# Mutating a nanobody against a bacterial acyl carrier protein

Target, a bacterial acyl carrier protein: MNDQMSLSNEIQTKVNDLFIKGFEIPSEKLTPTASLYEDLGLDSLDAVDMLVHLEETFKIKVDGERLMEVRTLQNVYDLVAEVARNAGSETVAQHAPALTANV

Starting nanobody, numbered sequentially along the chain: QVQLVESGGGSVQAGGSLRLSCAASGVTSGIRRMGWFRQAPGKQREFVAAISRIGGYTYYADSVKGRFTITRDNAKNTMYLQMDSLKPEDTAVYYCNARRRDSSGNPESYWGQGTQVTVSS

Every structure here is a model, and every gain, loss or tie is a computed estimate rather than a measurement.

## Trial 1: Y59V

In the starting design, our initial reference, CDR2 residue Y59 lies against target V48, D49 and V52 and hydrogen-bonds to D49. The calculation disfavors Y59V and cannot place the variant reliably. Valine probably falls short of that helix, and it has no hydroxyl for D49.

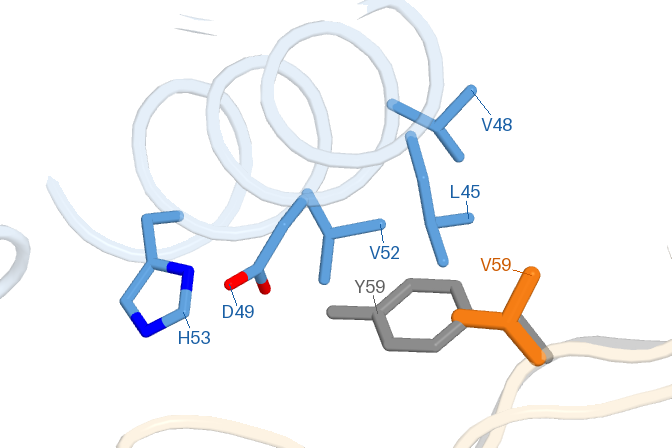
Y59V on the reference pose near target V48, D49 and V52, with the old side chain gray, the new one orange and target residues blue. Each close-up shows one of several predicted models, with close polar atoms joined by dashes; the text counts only contacts that most of the models share.

## Trial 2: Y57F

Y57F removes the hydroxyl from a CDR2 ring resting on target V52 and H53. The calculation is indifferent, so tyrosine stays. Phenylalanine keeps both contacts and also meets E56, suggesting that the hydroxyl is dispensable.

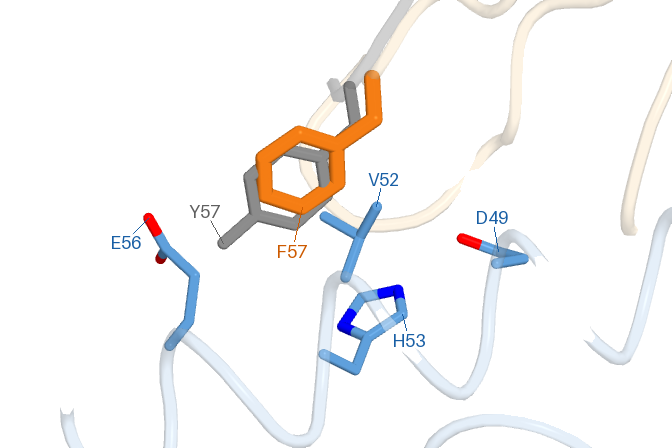
Y57F beside target V52, H53 and E56.

## Trial 3: G105S

G105, in CDR3, only grazes target P26 and K29. Serine here is disfavored, and no dependable pose emerges. Such faint contacts do not explain the loss, though the loop may need glycine's backbone freedom.

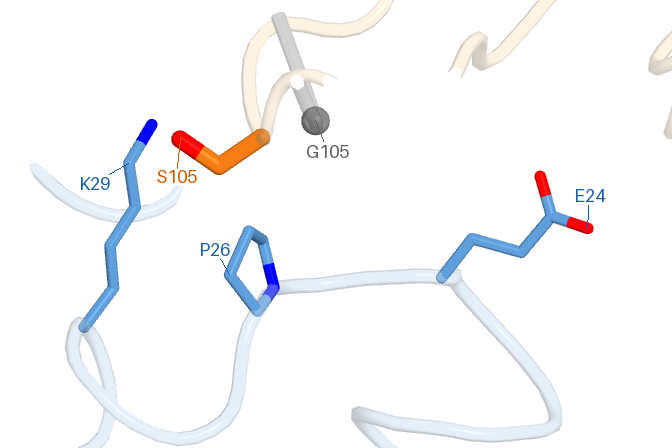
G105S on the reference pose near target P26 and K29.

## Trial 4: G30S and R99Y

CDR1's G30 brushes target E24, while CDR3's R99 forms salt bridges with target D43 and D46 and hydrogen-bonds to the G41 backbone. Together, G30S and R99Y are disfavored, leaving the binding mode uncertain. Losing a positive charge beside the aspartates is a plausible cause, but this trial cannot separate the mutations.

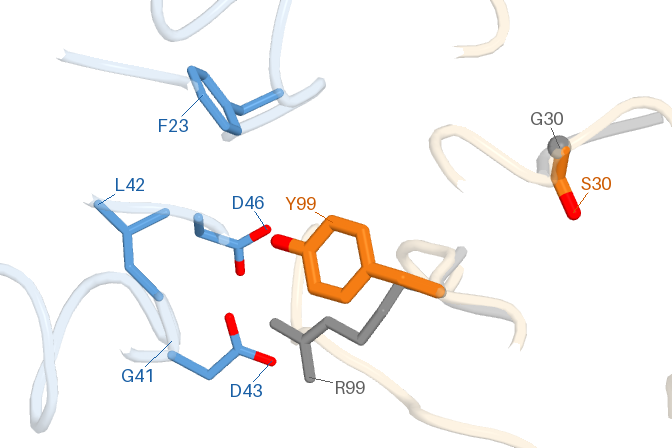
R99Y and G30S on the reference pose, with target G41, D43 and D46.

## Trial 5: S52Y and R99K

S52Y enlarges a CDR2 serine that scarcely reaches target D49 and H53, and R99K replaces the arginine that bridges to D43 and D46. The calculation strongly favors the pair, which becomes the reference.

Y52 packs against target D49 and hydrogen-bonds to the D46 side chain and the backbone of L45 and D46, while binder Y59 gains contact with L45. K99 stays positive but only skims D43. Tyrosine seems to fill space that serine left empty, although neither mutation is tested alone.

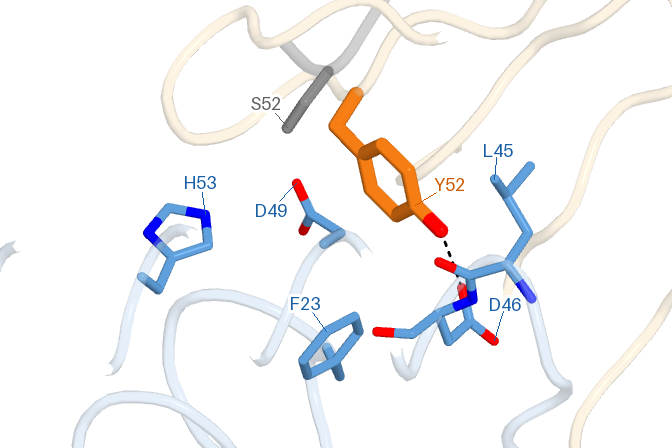
S52Y among target L45, D46 and D49.

## Trial 6: G55L and N106Y

Both sites are peripheral: G55 in CDR2 is just within reach of target H53, as N106 in CDR3 is of K29. G55L with N106Y is disfavored. L55 settles against H53 and Y106 remains marginal, but binder I54 loses target G22. Bulk at position 55 may disturb its neighbor, though either mutation could be responsible.

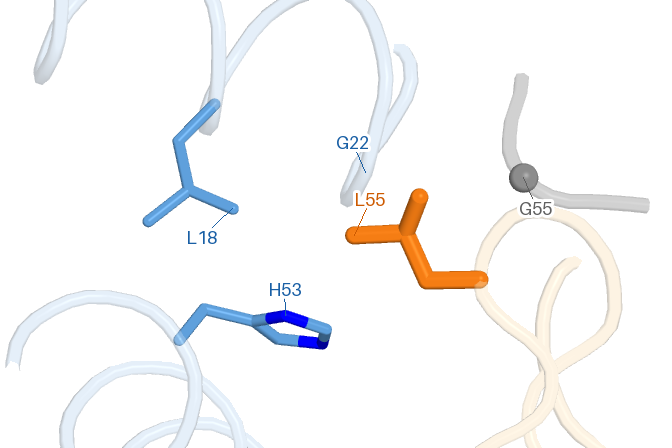
G55L near target G22 and H53.

## Trial 7: R33S and I54S

CDR1's R33 makes salt bridges with target D43 and D46 and leans on L45, and CDR2's I54 covers target G22. Shortening both to serine is strongly disfavored, with no trustworthy pose. The variant gives up charge pairing and nonpolar packing at once, and either loss could matter.

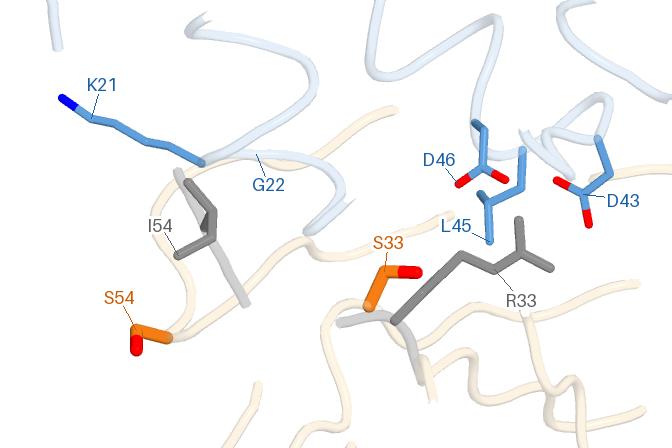
R33S and I54S with target G22, D43, L45 and D46.

## Trial 8: G30S

G30S returns on its own, at the glycine that brushes target E24. The calculation finds it neutral, and glycine is retained. Serine touches E24 just as lightly. This points toward R99Y as the problem in trial 4, although the reference has since changed.

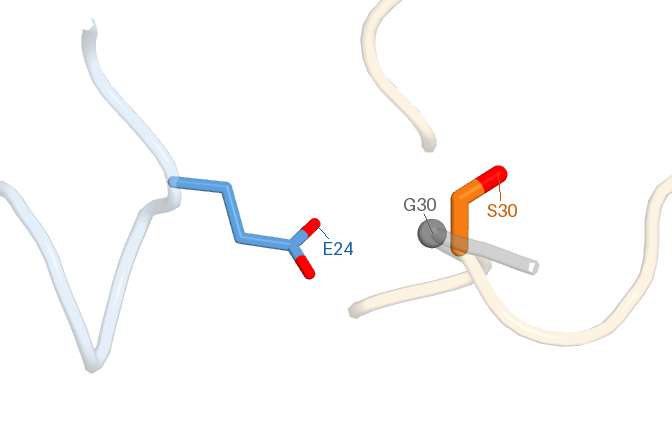
G30S beside target E24.

## Trial 9: Y57R

In the current reference, Y57 rests on target V52 and H53 and hydrogen-bonds to E56. Y57R comes out about even and is not adopted.

Arginine forms salt bridges with D49 and E56 and a hydrogen bond to H53, and CDR3 gains hydrogen bonds to target E24 and K29. However, binder Y52 loses its bonds to the target backbone and I54 leaves G22, so the gains and losses may cancel.

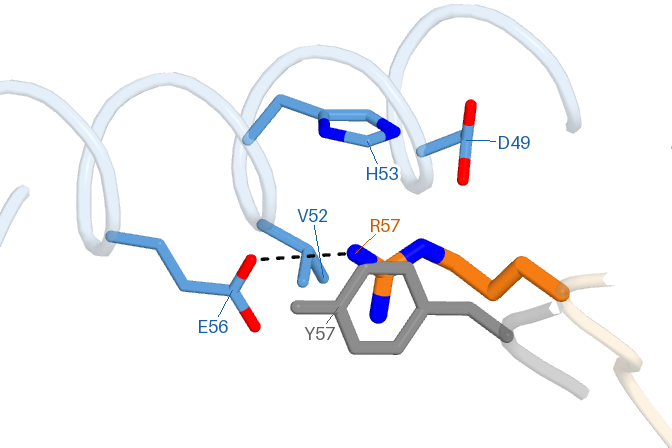
Y57R with target D49, H53 and E56.

## Trial 10: R32V and Y52H

CDR1's R32 lies on target F23 and pairs with D46, while Y52 hydrogen-bonds to L45 and D46. The calculation disfavors R32V combined with Y52H.

V32 contacts E24 instead, and H52 hydrogen-bonds to D49 and the G22 backbone while packing on F23. Binder K99 picks up G41 and D46, but Y57 and Y59 both lose V52. The smaller residues seem unable to hold the earlier arrangement around D46.

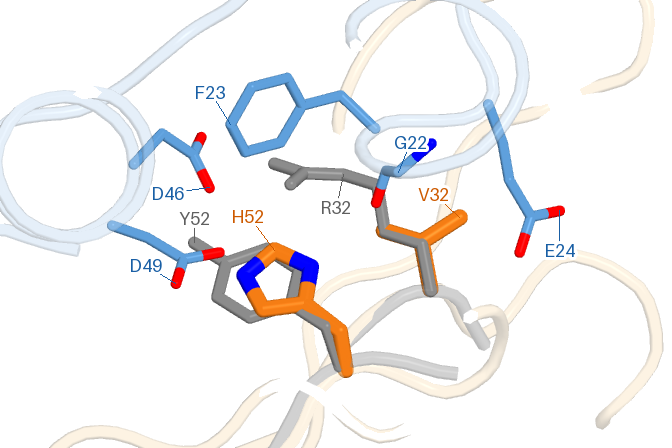
Y52H and R32V near target G22, F23, E24, D46 and D49, with the old binder laid onto the new pose.

## Trial 11: R101I

R101 extends from CDR3 across target E24 and I25 and hydrogen-bonds to the backbone of F23 and L40. R101I is disfavored by the calculation. Only the E24 contact survives, presumably because isoleucine is short and its side chain cannot donate hydrogen bonds.

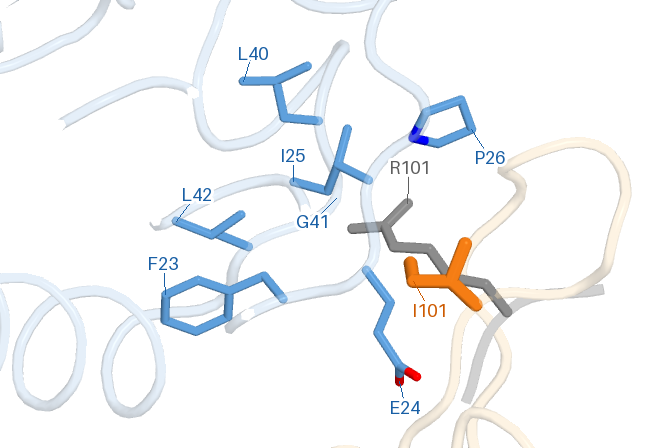
R101I among target F23, E24, I25 and L40.

## Trial 12: R32Y

R32Y puts a neutral ring in place of the arginine that touches target F23 and forms a salt bridge with D46. The calculation favors it, and it joins the reference.

Y32 packs against both residues and hydrogen-bonds to D46, while binder R101 adds a bond to the target G41 backbone. With binder R33 already supplying charge to D46, a ring with a hydroxyl may be the more useful partner.

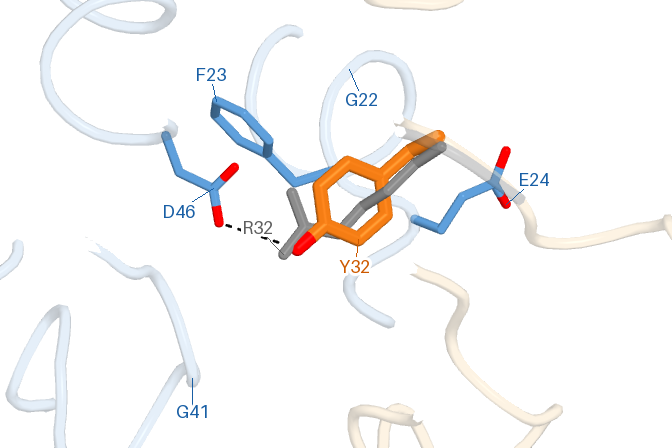
R32Y beside target F23 and D46.

## Trial 13: R53Y

R53, in CDR2, forms a salt bridge with target E24 and a hydrogen bond to the K21 backbone. R53Y is neither favored nor disfavored, so arginine remains. Tyrosine makes no persistent target contact, implying that those polar links contribute little, perhaps because water competes for them.

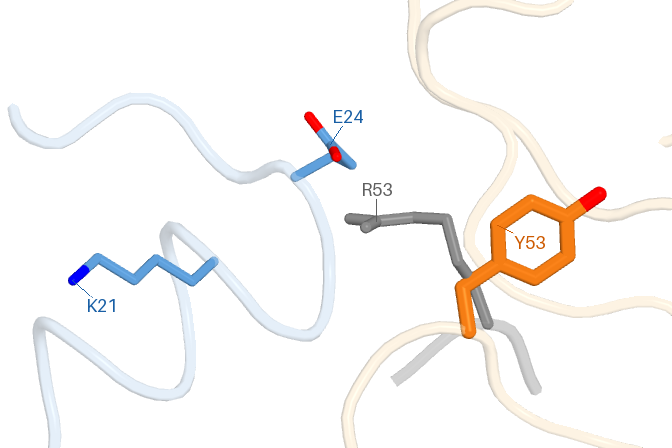
R53Y near target K21 and E24.

## Trial 14: R101L

R101 now hydrogen-bonds to the target backbone at F23, L40 and G41, besides lying across E24 and I25. Leucine in its place is strongly disfavored, and the complex cannot be modelled with confidence. As with isoleucine, a nonpolar side chain apparently cannot replace arginine's long reach and polar tip.

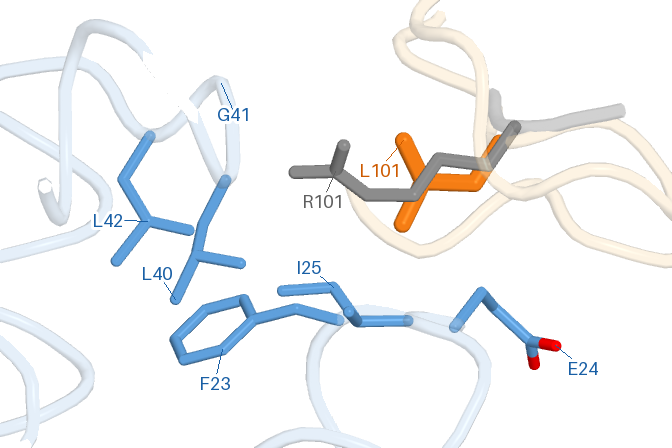
R101L on the reference pose near target F23, L40 and G41.

## Trial 15: G105N

G105N adds an amide at the CDR3 glycine that skirts target P26 and K29. The calculation disfavors it.

N105 packs against K29 and the pose shifts. Contacts appear with target E24, G41 and L99, but binder Y52 loses L45, and I54 loses G22 and its backbone bond to H53. Since serine was also disfavored, glycine may be needed for the loop's shape.

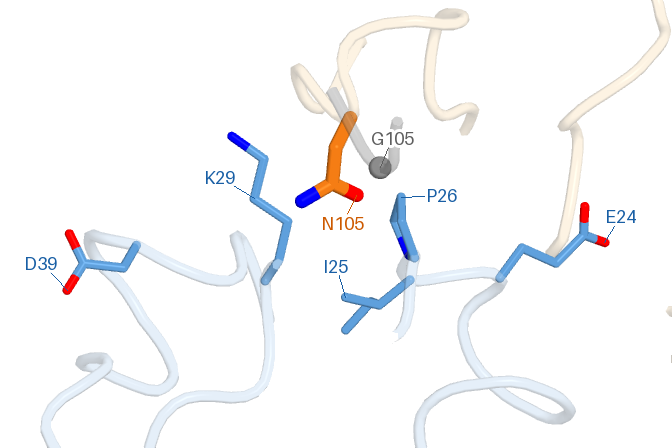
G105N near target P26 and K29.

## Trial 16: I54Y

I54 covers target G22, and its backbone hydrogen-bonds to H53. I54Y is favored by the calculation and carried into the reference.

Tyrosine keeps that bond and spreads over L18, K21, G22 and H53. Because G22 has no side chain, it likely leaves a hollow in the helix surface that a flat ring fills better than isoleucine.

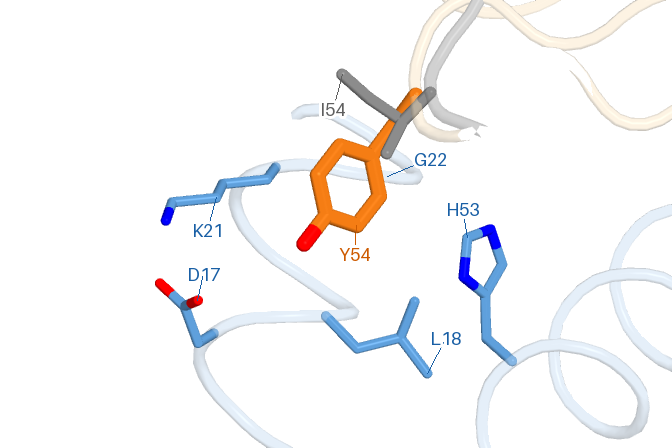
I54Y against target L18, K21, G22 and H53.

## Trial 17: Y52N and N106D

Y52 now packs against target F23, L45, D46 and D49 and hydrogen-bonds to L45 and D46, whereas N106 hardly meets K29. Y52N with N106D is disfavored, and the reference stands.

D106 gains a salt bridge to K29, and N52 hydrogen-bonds to D49 and H53. Most of the ring's packing disappears, along with binder Y54's backbone bond to H53. Losing Y52 probably outweighs the gains, though the mutations are not separated.

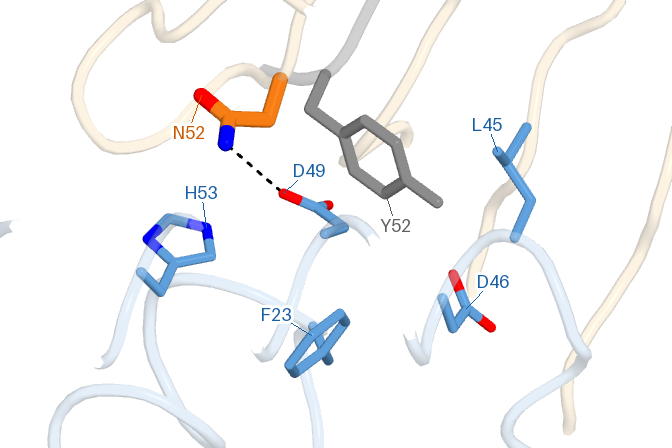
Y52N among target F23, L45, D46, D49 and H53.

## What the predictions favor

The best design comes from trial 16 and carries R32Y, S52Y, I54Y and R99K. The calculation strongly favors it over the start and models its interface confidently.

Final nanobody: QVQLVESGGGSVQAGGSLRLSCAASGVTSGIYRMGWFRQAPGKQREFVAAIYRYGGYTYYADSVKGRFTITRDNAKNTMYLQMDSLKPEDTAVYYCNAKRRDSSGNPESYWGQGTQVTVSS

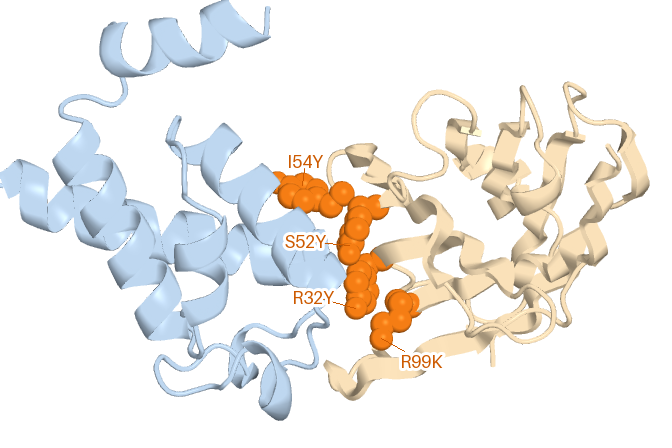
The final complex, with the target pale blue, the binder pale orange and side chains that differ from the start as orange spheres.

The predictions favor tyrosines against the target's helices, where a ring can pack while its hydroxyl reaches a polar group. Binder Y32 and Y52 meet target F23 and D46, Y54 covers the patch around G22, and Y59 spans L45 to V52 while bonding to D49. Framework F47 also rests on target L45.

Positive charge appears to suit the acidic patch, with binder R33 pairing with target D43 and D46, and K99 with D43. Position 101 calls for arginine, which reaches the target backbone at F23, L40 and G41. Binder positions 30, 53 and 57 tolerate the substitutions tried.

The calculations argue against aliphatic replacements at binder positions 59 and 101 and against replacing G105. Less directly, since these come from paired mutations, they discourage shrinking R33 or Y52 and removing the charge at 99. An added salt bridge is no assurance of better predicted binding, especially if existing packing or backbone hydrogen bonds are lost.